Designing a minibinder against a DUF465 domain-containing protein

The surface this binder covers is mostly helical, with a cluster of leucines, an exposed tryptophan and a generous scattering of arginines. It belongs to a DUF465 domain-containing protein from Comamonadaceae. The 85-residue minibinder meets it with its first and third helices and a long tail loop. Any effect on binding described here, like every structure, is predicted by computation rather than measured.

Target sequence: MSEGEALRLQRHRDRLLAALQVQDRAALEQAKQDVLQATCLPPGSPALRRALRELSWRMAGLRLPRRPMP

Starting binder: SPYRVRLRSLRRHERRVPPRDRPRFRALLREMDRILDEAAAGRIPSAAELYRRIDAIGSRIQRFLDRVLPGDWASPPIPRAWLEA

Predicted structure:
């Protein structure tokens, strides 16, 4: 995986975390969509493809509760 | 739970992991299982903390499999319904 690919992956990971930290449902939905779009684009390296697919699994279980958990 | 489905899917790689590396693989999977048990018990205080823990263990498992499995090991596709939840 190239340095540029690693940086793009890190940006996806950071945007998901940021949306969760501020509890922004629209931002979380957008961050999830950006990951999905990246998995559908023409393939990058096999390592990036695996990383994006793994990230999509991690994001699939992420939900914001109606109120923050204590 | 998507994480429990993913965990079961990951366990299927054990037969392909070299025997000398299997104890480490099992330890990684047990750690993921422990995190999910804590989440189910309500002991993880926020979605952000759950993500941090899942992302950390998932990245360790991915790096492990990238090192020990030949070729391009593949994750199963995510069911679409889970991505919309």
């Amino acid at each position: 995986m190239s340095e540029g690919e690693a940086l793009r992956l890190q940006r996806h990971r950071d945007r998901l975390l940021a949306a969760l930290q501020v509890q922004d449902r629209a931002a979380l939905e957008q961050a999830k969509q950006d990951v999905l779009q990246a998995t559908c684009l023409p393939p990058g390296s096999p390592a990036l493809r695996r990383a994006l697919r793994e990230l999509s699994w991690r994001m699939a279980g992420l939900r914001l509760p109606r109120r923050p958990m204590p | 739970s998507p994480y429990r489905v993913r965990l079961r899917s990951l366990r299927r790689h054990e037969r392909r992991v070299p025997p000398r590396d299997r104890p480490r693989f099992r330890a990684l999977l047990r750690e993921m299982d422990r995190i999910l048990d804590e989440a189910a018990a309500g002991r993880i205080p926020s979605a952000a903390e759950l993500y941090r823990r899942i992302d950390a263990i998932g990245s360790r498992i991915q790096r492990f499999l990238d090192r020990v499995l030949p070729g391009d090991w593949a994750s199963p596709p995510i069911p679409r319904a889970w991505l919309e939840a």

Each candidate makes substitutions in the incumbent, the best binder so far, and is compared with it. Substitutions carry forward only when their candidate becomes the incumbent.

The first candidate is Pro2→Leu + Tyr3→Gln + Asp72→Trp. In the first helix, Pro2 rests against target Ala60 and Gly61, while Tyr3 touches target Arg58 and hydrogen bonds to its backbone. In the tail, Asp72 forms salt bridges with target Arg49 and Arg50. Predicted binding is greatly reduced, and no reliable complex emerges. Losing charge pairing and an aromatic contact together may be responsible.

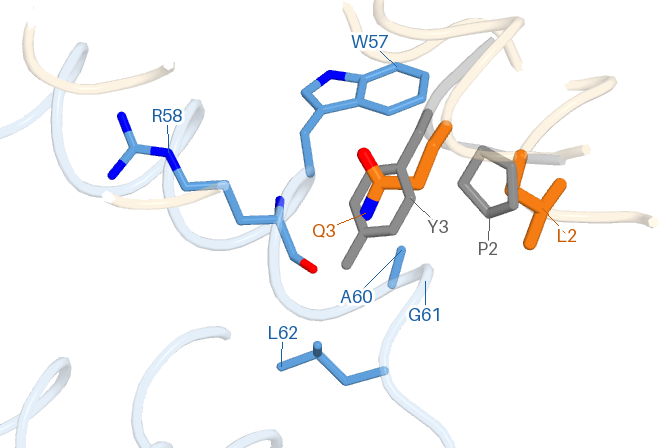
Tyr3→Gln and Pro2→Leu are overlaid on the earlier pose near target Arg58, Ala60 and Gly61, with old side chains gray, new ones orange and target residues blue. The close-ups each come from a single predicted structure, whose polar contacts are dashed; a bond that most other predictions lack is treated as absent in the text.

Next comes Tyr51→Met + Ser75→Tyr. From the third helix, Tyr51 reaches among target Leu16, Leu17, Leu20 and Leu62, while the tail's Ser75 hydrogen bonds to target Arg53 and Glu54. The pair sharply reduces predicted binding, leaving the binder's placement uncertain. Methionine may fill the leucine cluster less well than a ring, or tyrosine may crowd the tail.

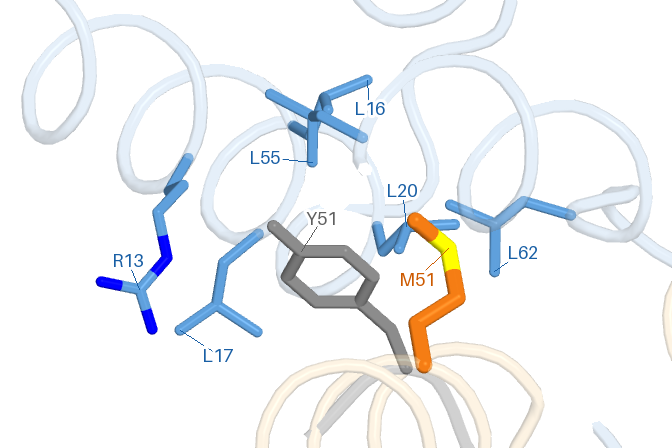
Tyr51→Met is overlaid on the earlier pose among target Leu16, Leu17, Leu20 and Leu62.

Val5→Ile + Leu83→Phe enlarges a first-helix residue touching target Trp57 and a tail residue touching target Leu36. Predicted binding is reduced. The binder shifts: Ile5 has no lasting contact, Phe83 lands on target Leu17 and Leu62, and binder Pro76 and Pro79 stop packing against target Trp57. The larger side chains seem to favor another arrangement at the expense of existing contacts.

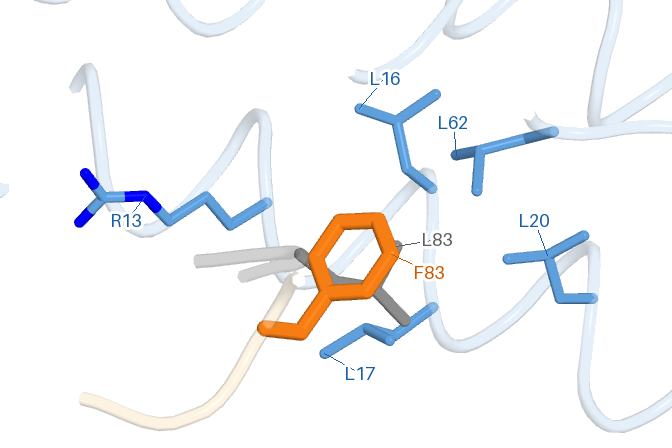
Leu83→Phe appears near target Leu17 and Leu62, with the old binder overlaid on the new pose.

In Pro45→Met + Ile78→Leu, the loop proline has no regular target partner, whereas the tail isoleucine lies against target Ser56, Trp57 and Ala60. The result is reduced predicted binding. Met45 gains no contact, and Leu78 loses target Ala60. Either the altered branching at position 78 or a loop loosened by losing proline could be the cause.

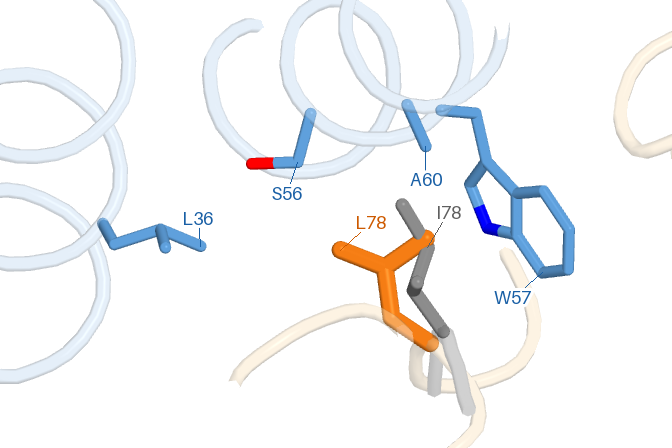
Ile78→Leu is shown beside target Ser56, Trp57 and Ala60.

Pro45→Ile + Asp55→Glu changes the same proline along with a third-helix aspartate that forms salt bridges to target Arg13 and Arg58. Predicted binding is strongly reduced, with no dependable structure to inspect. Since glutamate keeps the charge, these bridges may need aspartate's shorter reach, although the proline's removal is again a suspect.

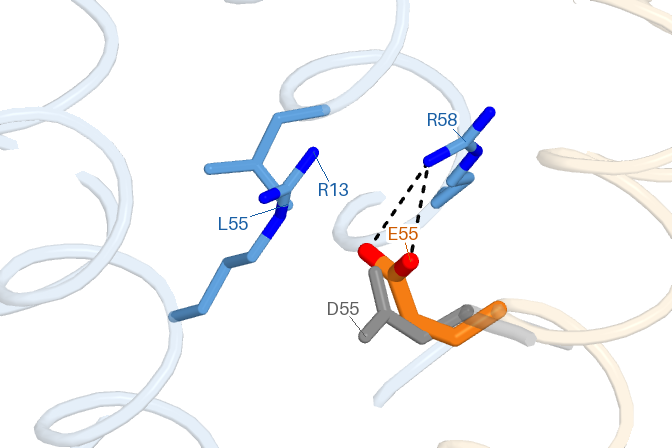
Asp55→Glu is shown with target Arg13, Leu55 and Arg58.

Tyr51→Phe + Ile78→Val removes the hydroxyl from the ring in the leucine cluster, where Tyr51 hydrogen bonds to the backbone of target Arg13, and trims the residue touching target Ser56, Trp57 and Ala60. Predicted binding is improved, making this the incumbent. Phe51 gives up the hydrogen bond but keeps the leucines and adds target Leu55, suggesting that a fully nonpolar ring suits this site. Val78 loses target Ala60 just as Leu78 did, so that loss alone is unlikely to decide the outcome. Unlike leucine, valine retains isoleucine's branch next to the backbone.

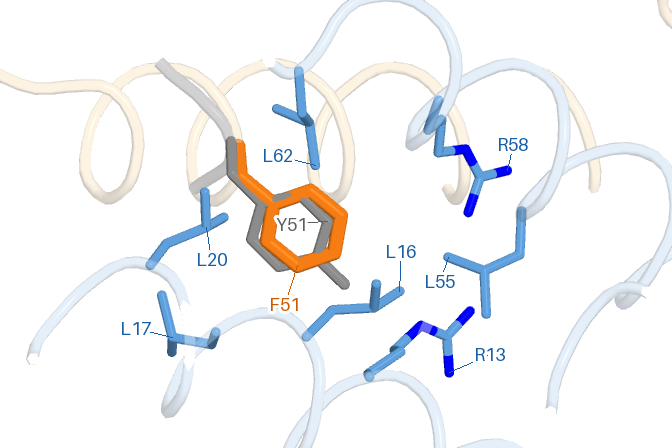
Tyr51→Phe is shown with target Arg13, Leu16, Leu17, Leu20, Leu55 and Leu62.

With Gln62→Met + Ser75→Glu, the residues replaced are a third-helix glutamine hydrogen bonded to target Arg58 and the serine bonded to target Arg53 and Glu54. Here predicted binding is reduced. Met62 leans on target Arg50 and Glu54 without hydrogen bonding, and Glu75 keeps only target Arg53. Binder Ser59 also releases target Arg58, so the likely cost is a thinner polar network.

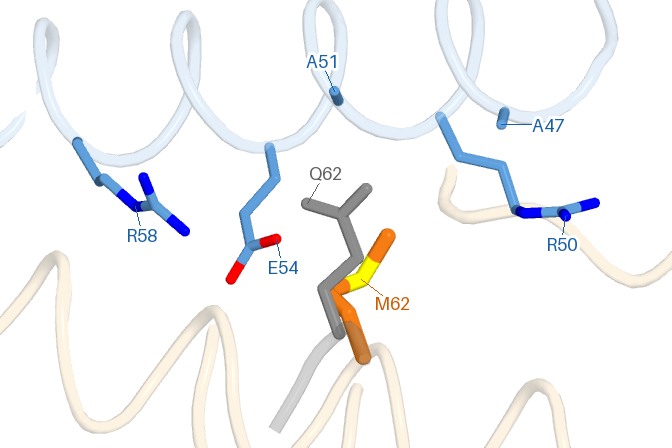
Gln62→Met is shown near target Arg50, Glu54 and Arg58.

Tyr3→His + Ser59→Tyr + Gln62→Phe replaces residues that all hydrogen bond to target Arg58, with Ser59 also reaching target Arg13 from the third helix. Predicted binding is greatly reduced, and the binder finds no convincing position. Bulky rings may fit poorly where smaller polar groups surrounded the arginine.

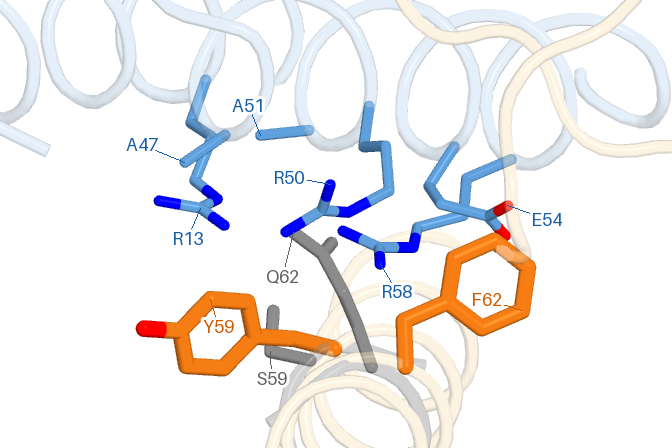
Gln62→Phe and Ser59→Tyr are overlaid on the earlier pose near target Arg13, Glu54 and Arg58.

Ala47→Trp + Asp72→Tyr + Val78→Leu follows. Ala47, in the third helix, grazes target Leu20, Leu62 and Arg63, Asp72 pairs with target Arg50, and Val78 contacts target Ser56 and Trp57. A large reduction in predicted binding results. Without a trustworthy complex, crowding by tryptophan, the missing charge and leucine's shape all remain possible causes.

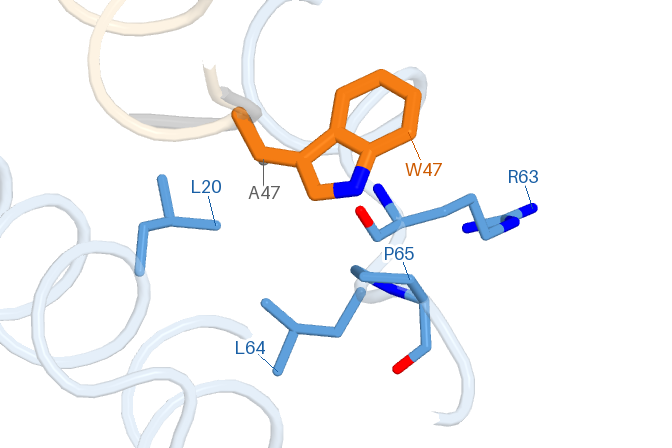
Ala47→Trp is overlaid on the earlier pose beside target Leu20, Arg63 and Leu64.

Pro2→Ser + Ile54→Thr puts small polar residues in place of the proline on target Ala60 and Gly61 and a third-helix isoleucine on target Arg58. This improves predicted binding, and the candidate becomes the incumbent. Both new residues only brush the target. Binder Tyr3 picks up target Trp57 while losing target Gly61 and its hydrogen bond to target Arg58. These contacts do not readily explain the gain.

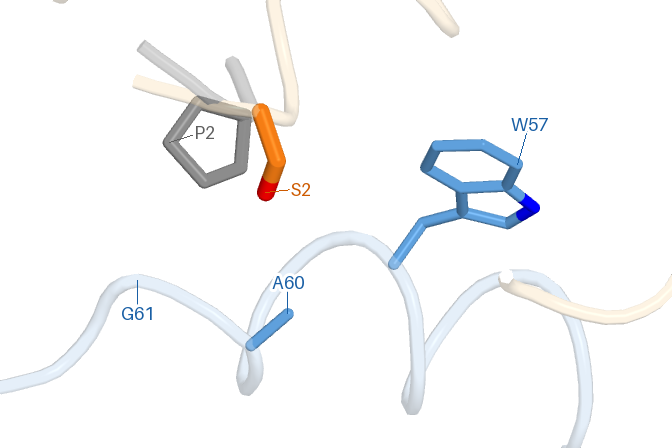
Pro2→Ser is shown near target Trp57, Ala60 and Gly61.

In Ser2→Leu + Ser75→Glu + Pro76→Trp, Ser2 starts in light contact around target Ala60, Ser75 hydrogen bonds to target Arg53 and Glu54, and the backbone of Pro76 bonds to target Trp57. Predicted binding is sharply reduced, with no clear docking arrangement. The tail may need proline's rigidity, serine's small neutral side chain, or both.

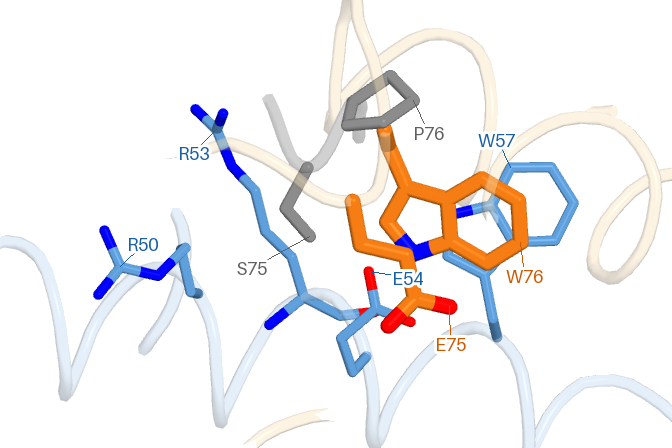
Ser75→Glu and Pro76→Trp are overlaid on the earlier pose near target Arg53, Glu54 and Trp57.

Ser2→Pro + Ser75→Glu restores proline at the lightly touching position and replaces the serine bonded to target Glu54. Predicted binding is again much reduced. Pro2 and Tyr3 of the binder recover their original contacts, but Glu75 loses that hydrogen bond and holds its negative charge close to target Glu54. Binder Trp73 also leaves that residue. Repulsion between the acids is a plausible cause, though it is not tested alone.

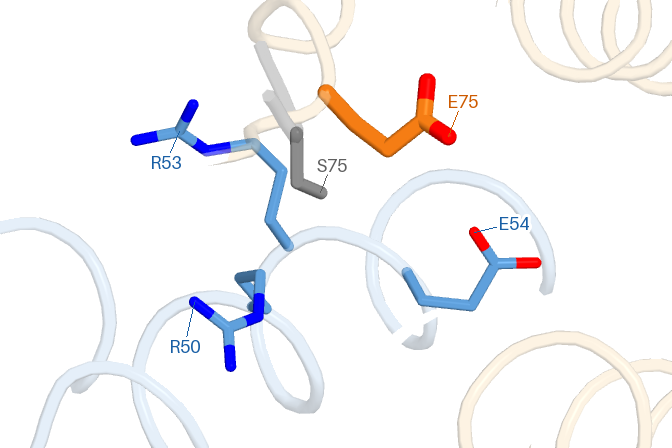
Ser75→Glu is shown beside target Arg50, Arg53 and Glu54.

Leu10→Met + Ser75→Glu combines the same serine substitution with one at a first-helix leucine that just reaches target Glu54. The candidate has greatly reduced predicted binding and no well-defined complex. Every candidate carrying Glu75 has lost ground, whatever accompanied it, which strengthens the case for a charge clash.

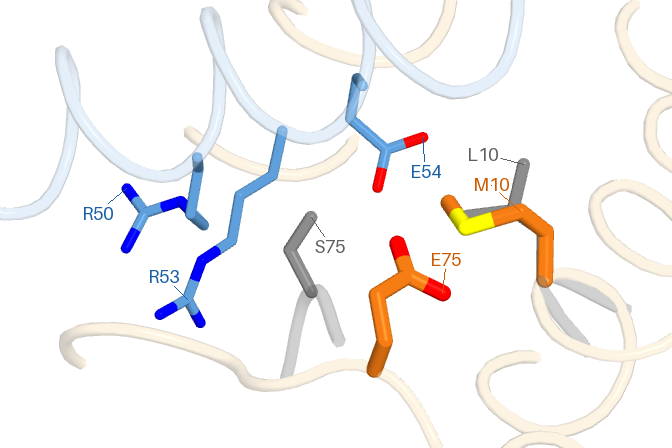
Ser75→Glu and Leu10→Met are overlaid on the earlier pose near target Arg50, Arg53 and Glu54.

Gln62→Ala + Phe64→Leu + Ala85→His spans the third helix and the tail's tip. Gln62 now touches only target Ala51, Phe64 has no consistent partner, and Ala85 skims target Glu29. Predicted binding is improved, and this candidate takes over as incumbent. Neither new helix residue keeps hold of the target, but His85 settles against target Glu29 and Lys32 and makes backbone hydrogen bonds with target Arg25 and Leu64. Binder Asp72 gains a salt bridge to target Arg53, and binder Ser75 moves its hydrogen bond from target Glu54 to Trp57. A better anchored tail is the likely reason, though the helix substitutions may contribute.

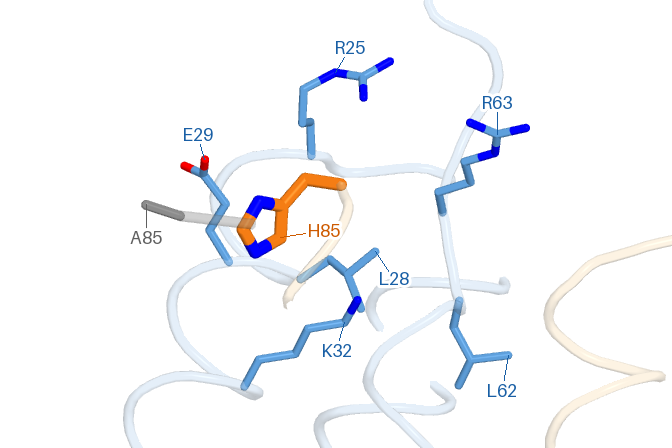
Ala85→His appears near target Arg25, Glu29 and Lys32, with the old binder overlaid on the new pose.

Tyr3→Leu + Pro79→Trp alters residues that meet target Trp57 from the first helix and the tail. Predicted binding is strongly reduced. The binder docks differently, with Leu3 disengaged and Trp79 on target Leu20 and Leu62. The original pair probably helps set the binder's orientation around the target's tryptophan.

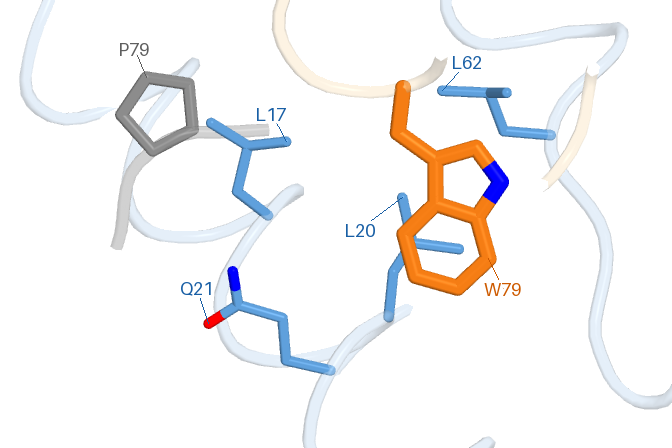
Pro79→Trp appears near target Leu20 and Leu62, with the old binder overlaid on the new pose.

In Ala48→Trp + Asp72→Glu + Arg80→Thr, the third-helix alanine sits against target Leu20 and Gln21, the aspartate pairs with target Arg53, and the tail arginine hydrogen bonds to target Gln33 and touches target Leu36. Together they greatly reduce predicted binding, and no credible placement is found. Tryptophan may not fit alanine's space, while both tail substitutions change a polar group's reach.

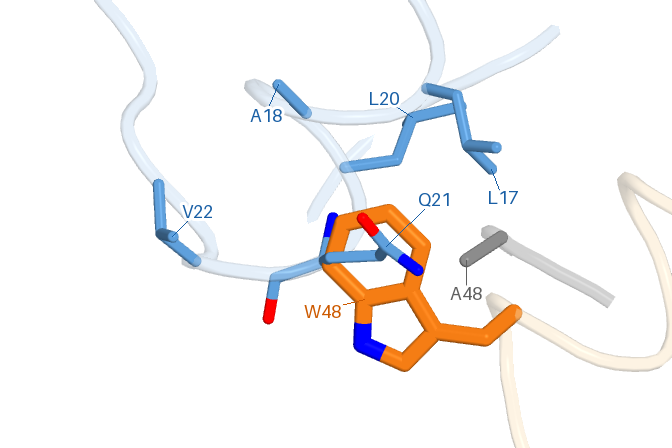
Ala48→Trp is overlaid on the earlier pose beside target Leu17, Leu20 and Gln21.

Val78→Met + Glu84→Ser lies wholly in the tail. Val78 contacts target Ser56, Trp57 and Ala60, while Glu84 forms a salt bridge with target Arg63 and backbone hydrogen bonds with target Lys32 and Ala60. Predicted binding is reduced by a wide margin. Met78 keeps the same neighbors but loses a backbone hydrogen bond to target Ser56, and Ser84 makes no stable contact. Removing the acid may release the end of the tail.

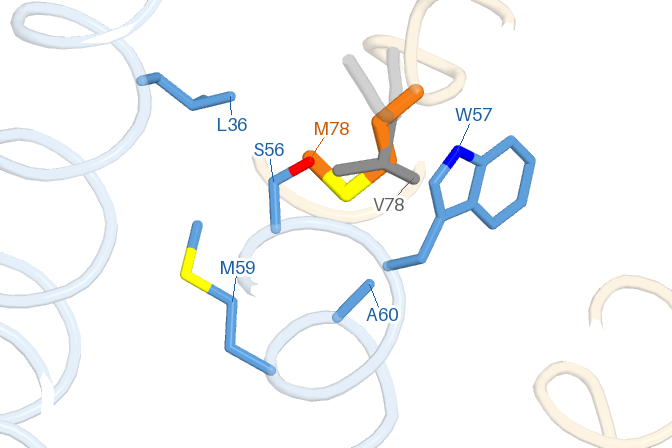
Val78→Met is shown with target Ser56, Trp57 and Ala60.

The best design overall carries Pro2→Ser + Tyr51→Phe + Ile54→Thr + Gln62→Ala + Phe64→Leu + Ile78→Val + Ala85→His. Its predicted binding is greatly improved over the start, and its interface is modelled with confidence.

Final binder: SSYRVRLRSLRRHERRVPPRDRPRFRALLREMDRILDEAAAGRIPSAAELFRRTDAIGSRIARLLDRVLPGDWASPPVPRAWLEH

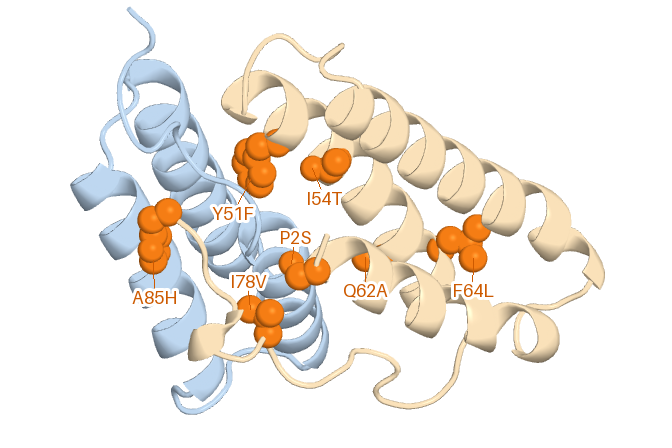
The final complex shows the target in pale blue and the binder in pale orange, with side chains that differ from the start as orange spheres.

Because substitutions always came in groups, preferences at single positions are inferences. On the binder's third helix, the predictions favor a nonpolar ring at position 51 for the target's leucine cluster, small residues at 47 and 48, and aspartate at 55 for target Arg13 and Arg58. Other charges are matched as well: binder Asp66, Asp72 and Glu84 pair with target Arg50, Arg53 and Arg63, respectively, and binder Arg6 with target Glu54.

Around target Trp57, the predictions favor keeping binder Tyr3, Pro76, Pro79 and Trp82, with a small neutral hydrogen bonding residue at 75 and a compact branched one, such as valine, at 78. Binder Arg80, Leu83 and His85 extend the tail's contact along the target helix from Arg25 to Leu36. What the predictions argue against is an acid beside target Glu54, bulky rings in place of small interface residues, removal of the loop prolines, and loss or lengthening of the acids that meet the target's arginines.